# Mutating a minibinder against a VapC toxin

The target is a VapC toxin from the TACK group of archaea, or possibly one domain of it. The site is mostly helical, with a few greasy side chains lying among charged ones.

Target sequence: MDKGSKKREVEVLDASSIGILLGKMREKAVELLEGMITLDLAVYELGNLIWKEFFLKEKISRSEALDRAGDLAKVLGLMNLEKLRKEEDVKGAMMLAADLGLTFYDASYLYIAKSRNAILITEDGELLEKAKEAGVRAISAEEYLRARKLPS

Starting binder, 71 residues: NRFARMLQTMIDMFGGNDPGFKPRLRVFARSLLARAEAEGSPDNEPVIAAMRRFLATDDLEEFKRSIAALN

The predicted pose of the binder on its target:
Amino acid sequence: MDKGSKKREVEVLDASSIGILLGKMREKAVELLEGMITLDLAVYELGNLIWKEFFLKEKISRSEALDRAGDLAKVLGLMNLEKLRKEEDVKGAMMLAADLGLTFYDASYLYIAKSRNAILITEDGELLEKAKEAGVRAISAEEYLRARKLPS
Amino acid sequence: NRFARMLQTMIDMFGGNDPGFKPRLRVFARSLLARAEAEGSPDNEPVIAAMRRFLATDDLEEFKRSIAALN
Repeated sequence: MDKGSKKREVEVLDASSIGILLGKMREKAVELLEGMITLDLAVYELGNLIWKEFFLKEKISRSEALDRAGDLAKVLGLMNLEKLRKEEDVKGAMMLAADLGLTFYDASYLYIAKSRNAILITEDGELLEKAKEAGVRAISAEEYLRARKLPS
Repeated sequence: NRFARMLQTMIDMFGGNDPGFKPRLRVFARSLLARAEAEGSPDNEPVIAAMRRFLATDDLEEFKRSIAALN
């Protein structure tokens, strides 16, 4: 009889991992991403990637870019978006950036993962390595899907 | 309600004029129904009823209306 135990893993995703999961899982991403943590920063990072696909790389049309931006907003609306606003949080992220040689953007994701005792999901190889130095478990999106035994 | 929001998001993102959408939505709804029933929360009863009705009747347009009303 399971009686009120509450051991569940908490996940923090950076923009790169959200992008990968959306691309690979499509419809299944809706259920997968619901309730997971990211930063509101991910809105701008993913929005800028869509803009680059449209404007710089010319791989998608204006109409496709708008559709993807709308879909991005819908998916992020299912997630728990965190903001770094408190002095202690901004300083904490800056300390990680300085100590580990990370961009402030990457350090912000790492900081939230550390503060929440969460696993960090990222495609960035440097962030994967540096997370270990900070005592944070980190894996790629593909490794996460494999550990969950989700169909492909 | 989180299940109603997930269903609305699925409908909004993938529910165009694709004839394959309804079978895929049925699979998605079966998964969410199982999770919603396992939670046992009274807050899930309206969305559970909507999902059960959809799975029984296969009436996609009625389901869309029901989910919209729950959001």

The binder's first helix lies across the target's V30, V75 and L78, while its second faces the acidic E27 and E31. Every structure and outcome here is a computational prediction, not a measurement.

## R2W, R5F and F28M

By the model's reckoning, this mutant binds far more weakly than the starting design, and no reliable complex emerges. R2W removes a salt bridge to the target's E34, R5F alters a residue that only grazes L78, and F28M takes an aromatic ring off V30 and E31. Any of them could be responsible.

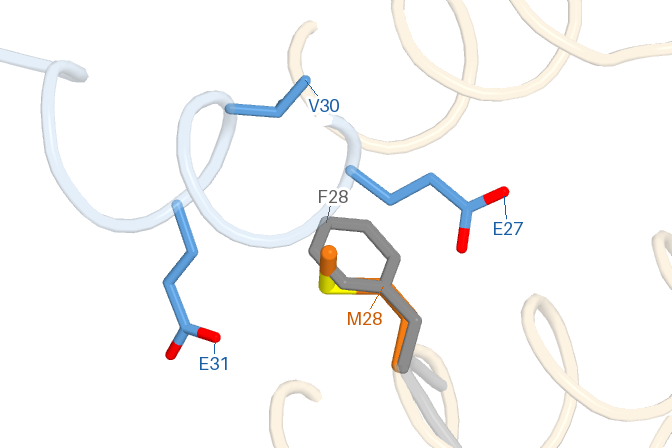
F28M near E27, V30 and E31, overlaid on the earlier pose, with the old side chain gray, the new one orange and target residues blue. The close-ups each come from a single predicted structure, whose polar contacts are dashed; a bond that most other predictions lack is treated as absent in the text.

## R24L

Predicted binding is severely impaired, with no dependable pose. R24, on the binder's second helix, lies against the target's E27 and forms a salt bridge with it. Leucine cannot answer that negative charge, which suggests the pairing matters.

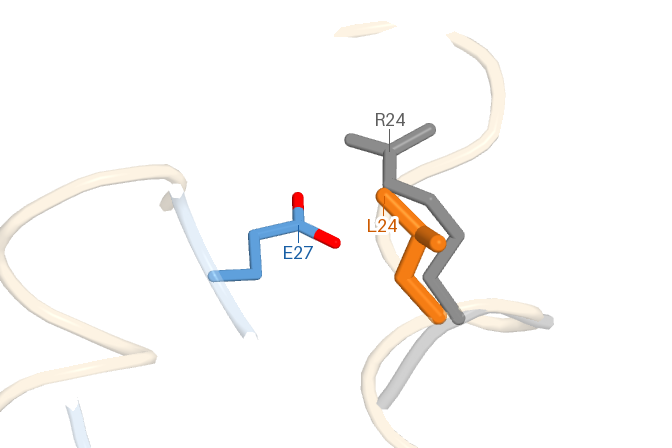
R24L beside the target's E27, overlaid on the earlier pose.

## M10N, D12R and L32V

The modeling suggests that these mutations greatly loosen binding, leaving the binder's placement uncertain. Originally M10 rests on the target's E27, D12 on K74 and L32 on E31. Asparagine and valine offer less packing surface, and arginine would bring a positive charge next to K74, but the effects cannot be separated.

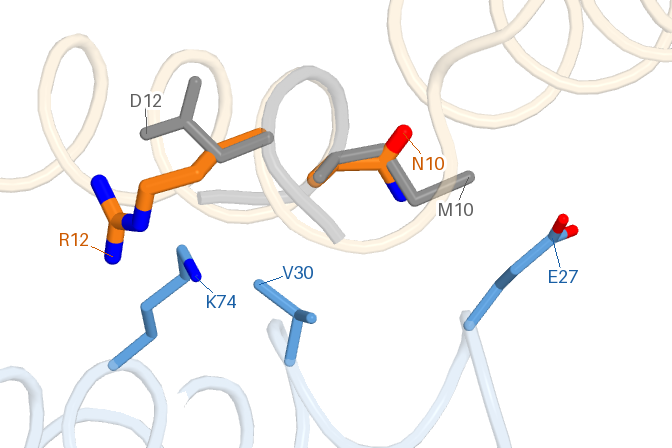
M10N and D12R with the target's E27, V30 and K74, overlaid on the earlier pose.

## M6R, T9I and D43E

Interaction with the target is predicted to be strongly disfavored, and no trustworthy pose remains. The binder's M6 covers V30, E34 and L78, while T9 meets V30, K74 and L78. D43, on the third helix, has no stable contact. A charged arginine may suit that partly greasy patch poorly, though it is not tested alone.

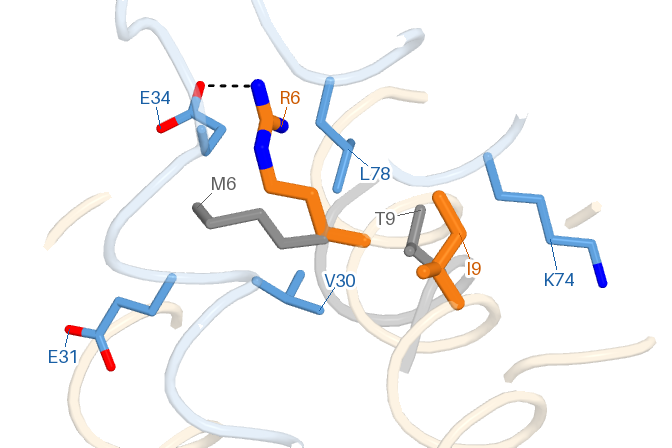
M6R and T9I near the target's V30, E31, E34, K74 and L78.

## M6I

M6I likely makes a tighter binder, and it becomes the current lead. Isoleucine keeps the contact with the target's E34 and trades V30 and L78 for E31.

Its neighbors adjust. The binder's M10 now reaches V30, and R5 settles against L78 and hydrogen-bonds to the backbone of G77. M13 leaves K74, and F28 shifts from V30 and E31 to E27 and K28. The shorter, stiffer side chain may let the first helix seat better.

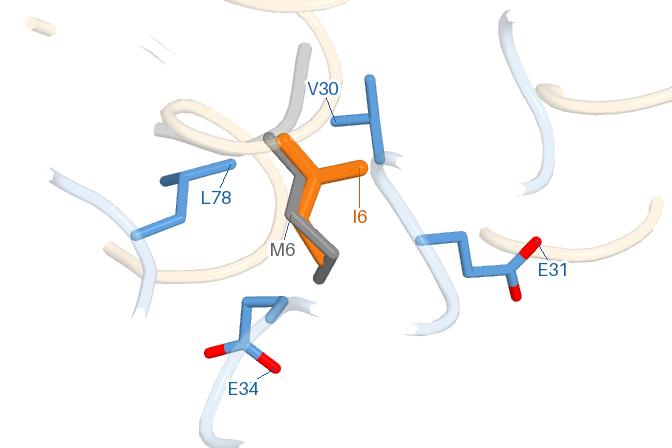
M6I among the target's V30, E31, E34 and L78.

## D12Y, M13Y and F28N

The model rates this mutant a far weaker binder than the current lead and cannot place it with confidence. Bulky tyrosines replace D12, beside the target's K74, and M13, against D71 and V75. Asparagine removes the ring lying on E27 and K28. Crowding and lost packing are both plausible causes.

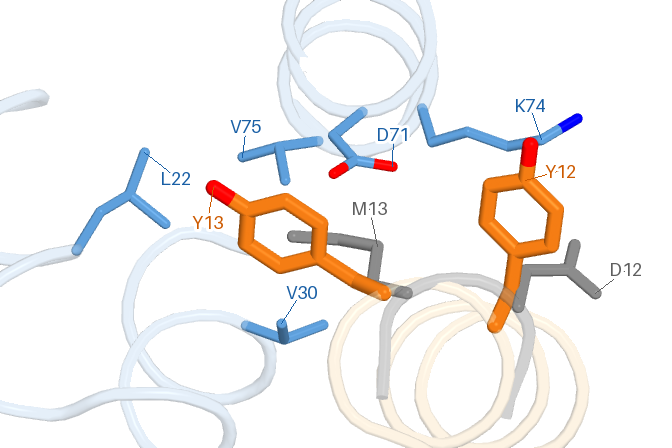
M13Y and D12Y near the target's L22, V30, D71, K74 and V75.

## L32I

Computed binding is impaired. Isoleucine touches the target's E31 just as leucine does, but contacts move elsewhere. The binder's M10 loses V30, D18 loses its salt bridge to R26, and F28 swaps K28 for E31, while M13 regains K74. Branching close to the backbone may nudge the second helix out of its preferred position.

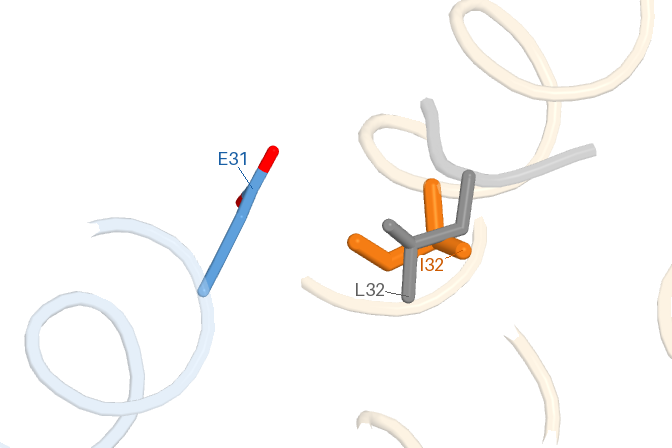
L32I beside the target's E31.

## T9Q

The prediction is that T9Q sharply loosens binding, with no well-defined complex. The binder's T9 sits among V30, K74 and L78. Glutamine is longer and ends in a polar amide, probably a poor match for this largely hydrophobic spot.

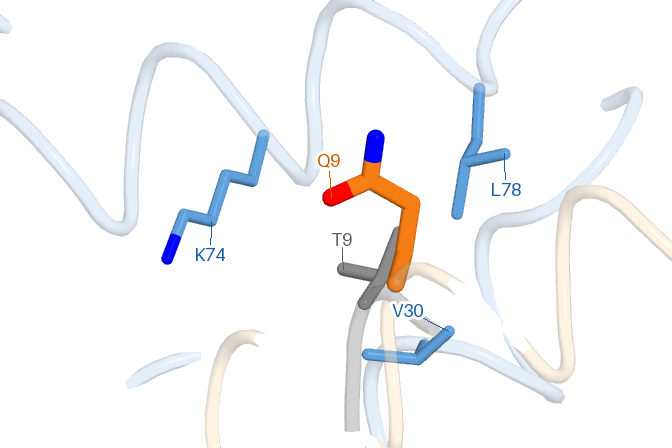
T9Q among the target's V30, K74 and L78.

## R5K, F14M and F28L

Association is expected to be heavily disfavored, and the pose is unresolved. Lysine keeps R5's charge but may not reproduce its contacts with the target's L78 and the G77 backbone. The other mutations remove aromatic rings, F14 from R26 and E27, and F28 from E27 and K28. No single culprit stands out.

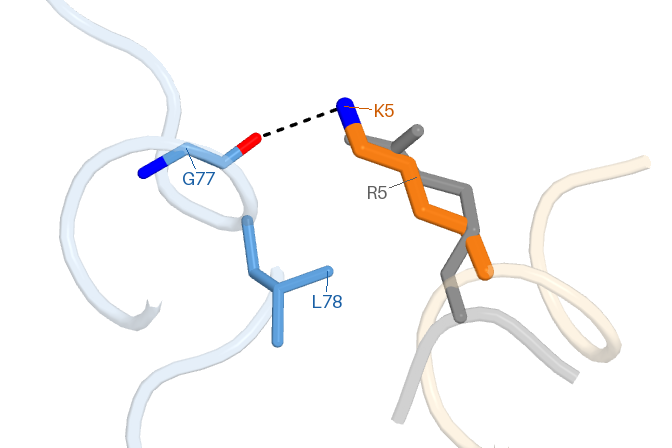
R5K near the target's G77 and L78.

## M13G

M13G likely makes a much looser binder, with no convincing placement. In the current lead, M13 reaches the target's D71 and V75. Glycine removes that side chain entirely and also tends to destabilize helices, so both packing and fold may suffer.

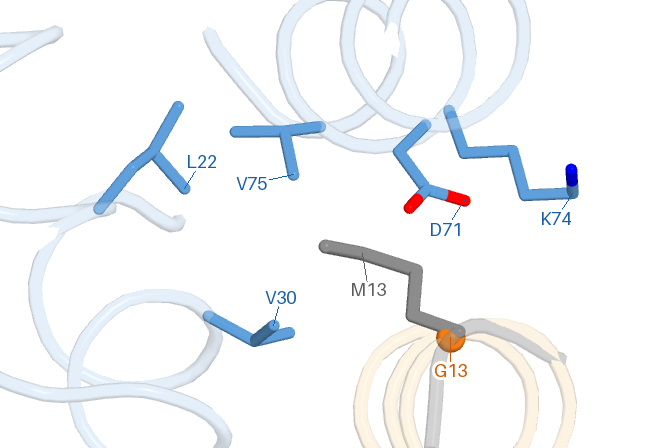
M13G with the target's L22, V30, D71, K74 and V75, overlaid on the earlier pose.

## D18E

By the model's estimate, D18E binds far more weakly, and the complex becomes uncertain. D18 sits in a binder loop and forms a salt bridge with the target's R26. Glutamate keeps the charge, so this contact alone does not explain the drop. The loop's shape may depend on the shorter side chain.

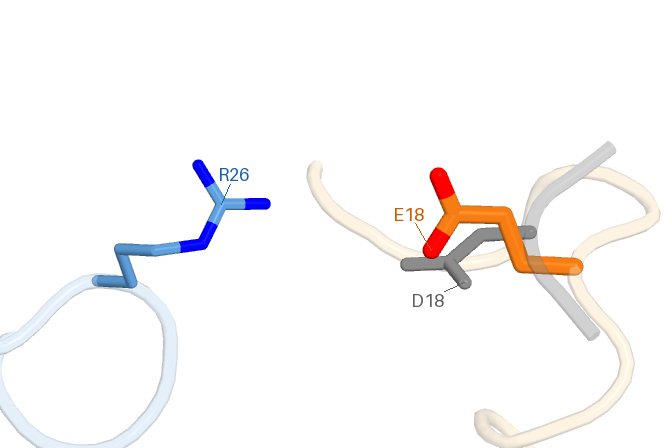
D18E beside the target's R26.

## T9I

Predicted binding is essentially unchanged, and the current lead keeps threonine. Isoleucine meets the same target residues, V30, K74 and L78. Both side chains branch near the backbone, unlike glutamine, so shape seems to matter more here than threonine's hydroxyl.

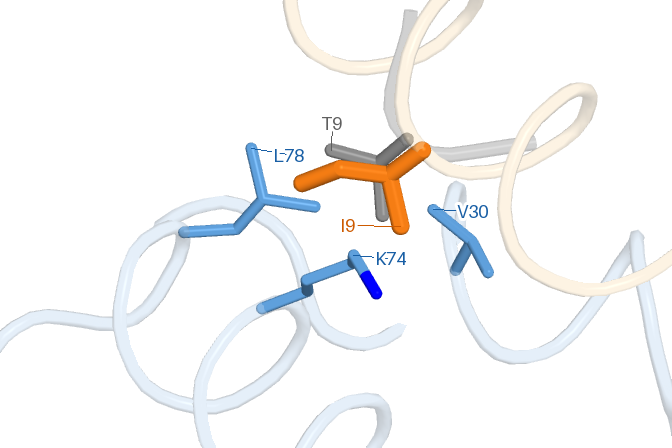
T9I among the target's V30, K74 and L78.

## I6M, T9I and L32I

The modeled complex suggests that this combination loosens binding. The restored M6 touches only the target's E34, while I9 and I32 keep their predecessors' partners. The binder's F28 returns to V30 and E31, and S31 hydrogen-bonds to E31. However, R5 no longer rests on L78, M10 leaves V30, and the bridge from D18 to R26 breaks. The result fits the single mutants, which favor isoleucine at 6 and leucine at 32.

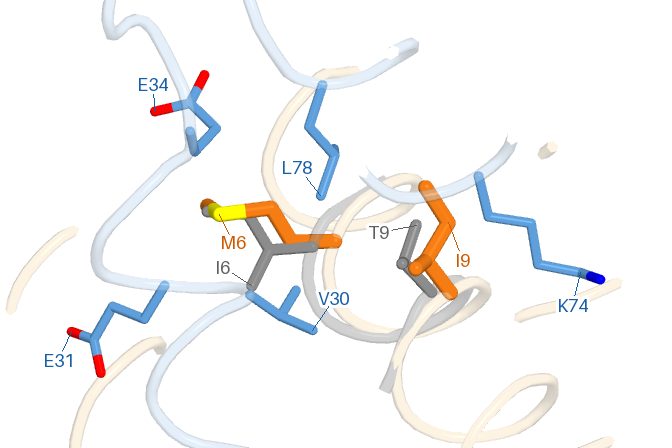
T9I and I6M near the target's V30, E31, E34, K74 and L78.

## R24A, S31R and R35M

In the prediction, interaction is strongly disfavored and no credible pose appears. The binder gives up the salt bridges from R24 to E27 and from R35 to E31, while a large arginine replaces S31, which only brushes E31. Given R24L, losing R24 may be enough to account for this.

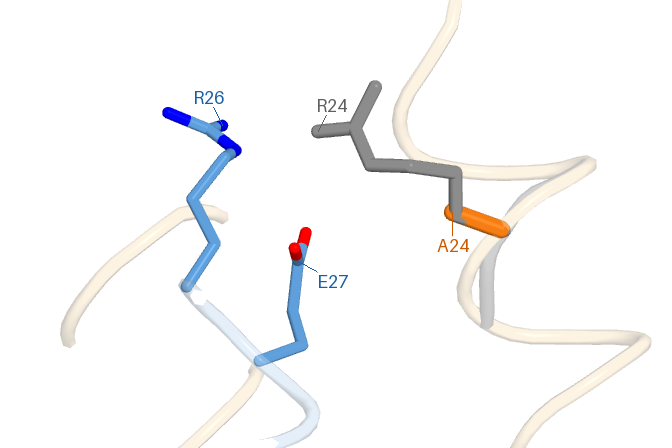
R24A near the target's R26 and E27, overlaid on the earlier pose.

## R5F, T9L and F14Y

These mutations likely make a far looser binder, without a reliable pose. Phenylalanine cannot supply R5's side-chain hydrogen bond to the target's G77. Leucine changes the branching against V30, K74 and L78, and tyrosine adds a hydroxyl to the ring lying on R26 and E27. Their individual costs are unknown.

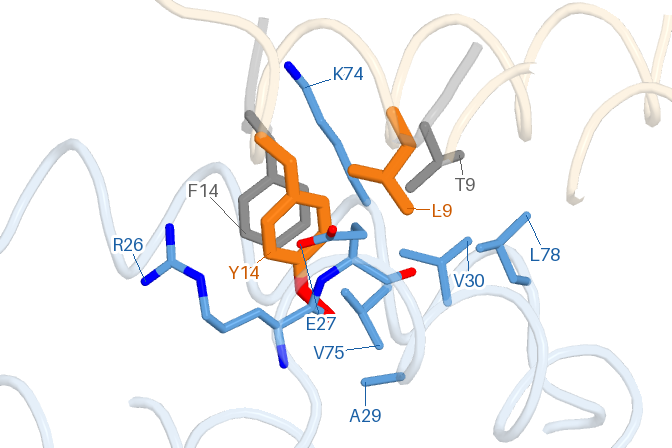
T9L and F14Y near the target's R26, E27, V30, K74, V75 and L78.

## T9V, M10I and F28V

The model judges this mutant a far stronger binder, and it becomes the current lead, keeping I6. V9 retains the target's V30, K74 and L78, and I10 retains E27 and V30. V28 stays on E27 and exchanges K28 for E31.

New polar contacts follow on the second helix. The binder's S31 hydrogen-bonds to K28 and E31, and R35 gains a salt bridge to E34. Compact, branched side chains may allow a closer fit, although no one mutation can take the credit.

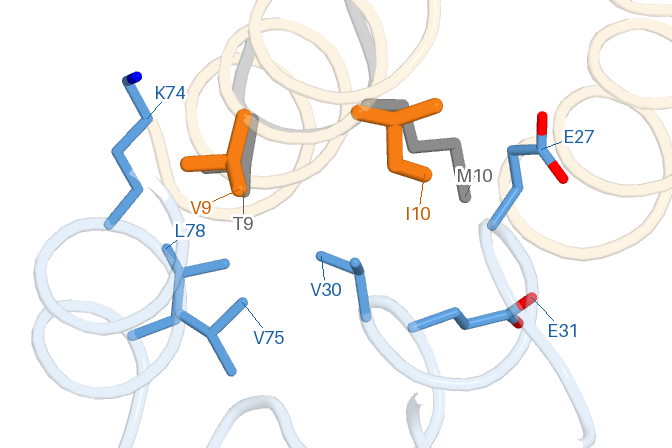
T9V and M10I with the target's E27, V30, E31, K74, V75 and L78.

## M13Q

Modeled binding is badly impaired. In the current lead, M13 touches the target's V30, D71 and V75, whereas glutamine keeps only D71. The two side chains are similar in length, so hydrophobic contact with the valines is probably what counts, consistent with M13G.

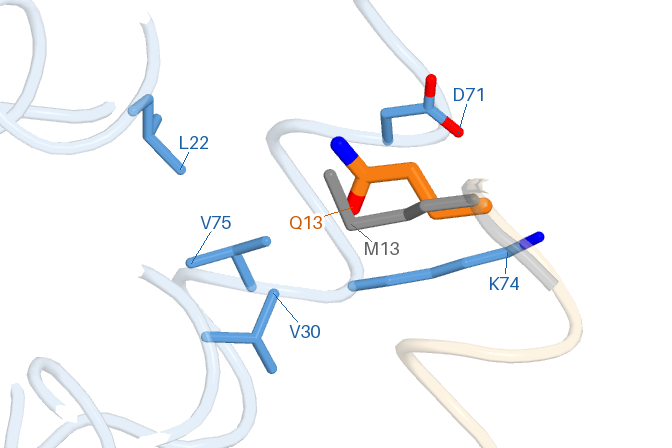
M13Q near the target's L22, V30, D71, K74 and V75.

## E39T

The model suggests that E39T leaves binding about the same, and it is not carried forward. Neither glutamate nor threonine at this position on the binder's second helix makes a lasting contact with the target.

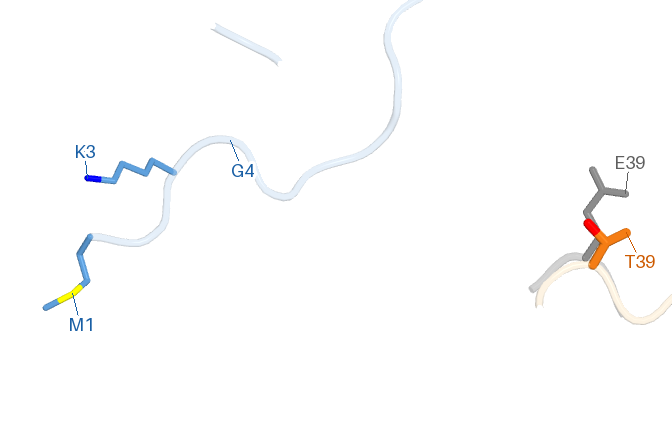
E39T with the target's M1, K3 and G4.

## What this target wants from a binder

The best design carries M6I, T9V, M10I and F28V. It is predicted to bind far better than the start, with a confidently modeled interface.

Final sequence: NRFARILQVIIDMFGGNDPGFKPRLRVVARSLLARAEAEGSPDNEPVIAAMRRFLATDDLEEFKRSIAALN

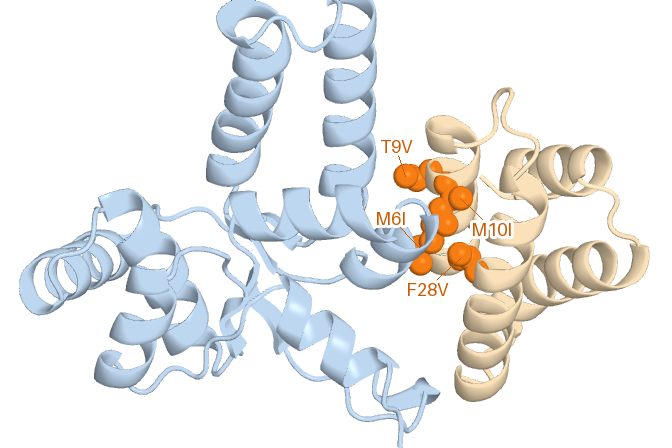
The final complex, with the target pale blue, the binder pale orange and the changed side chains as orange spheres.

On the first helix, the predictions favor hydrophobic residues over the target's V30, V75 and L78. Position 9 suits a side chain branched near the backbone, and position 13 suits methionine. Isoleucine at 6 helps by itself, while V9, I10 and V28 are supported as a set.

Around that patch, the favored design pairs opposite charges, with the binder's R24 on E27, D18 on R26, R2 on E34, and R35 on E31 and E34. Single mutants back R24 and D18 most directly. The design also keeps F14 against R26 and E27, and S31 hydrogen-bonded to K28 and E31.

The predictions argue against glutamine at 9 or 13, glycine at 13 and losing the arginine at 24. Even conservative swaps deserve caution, since both D18E and L32I weaken computed binding.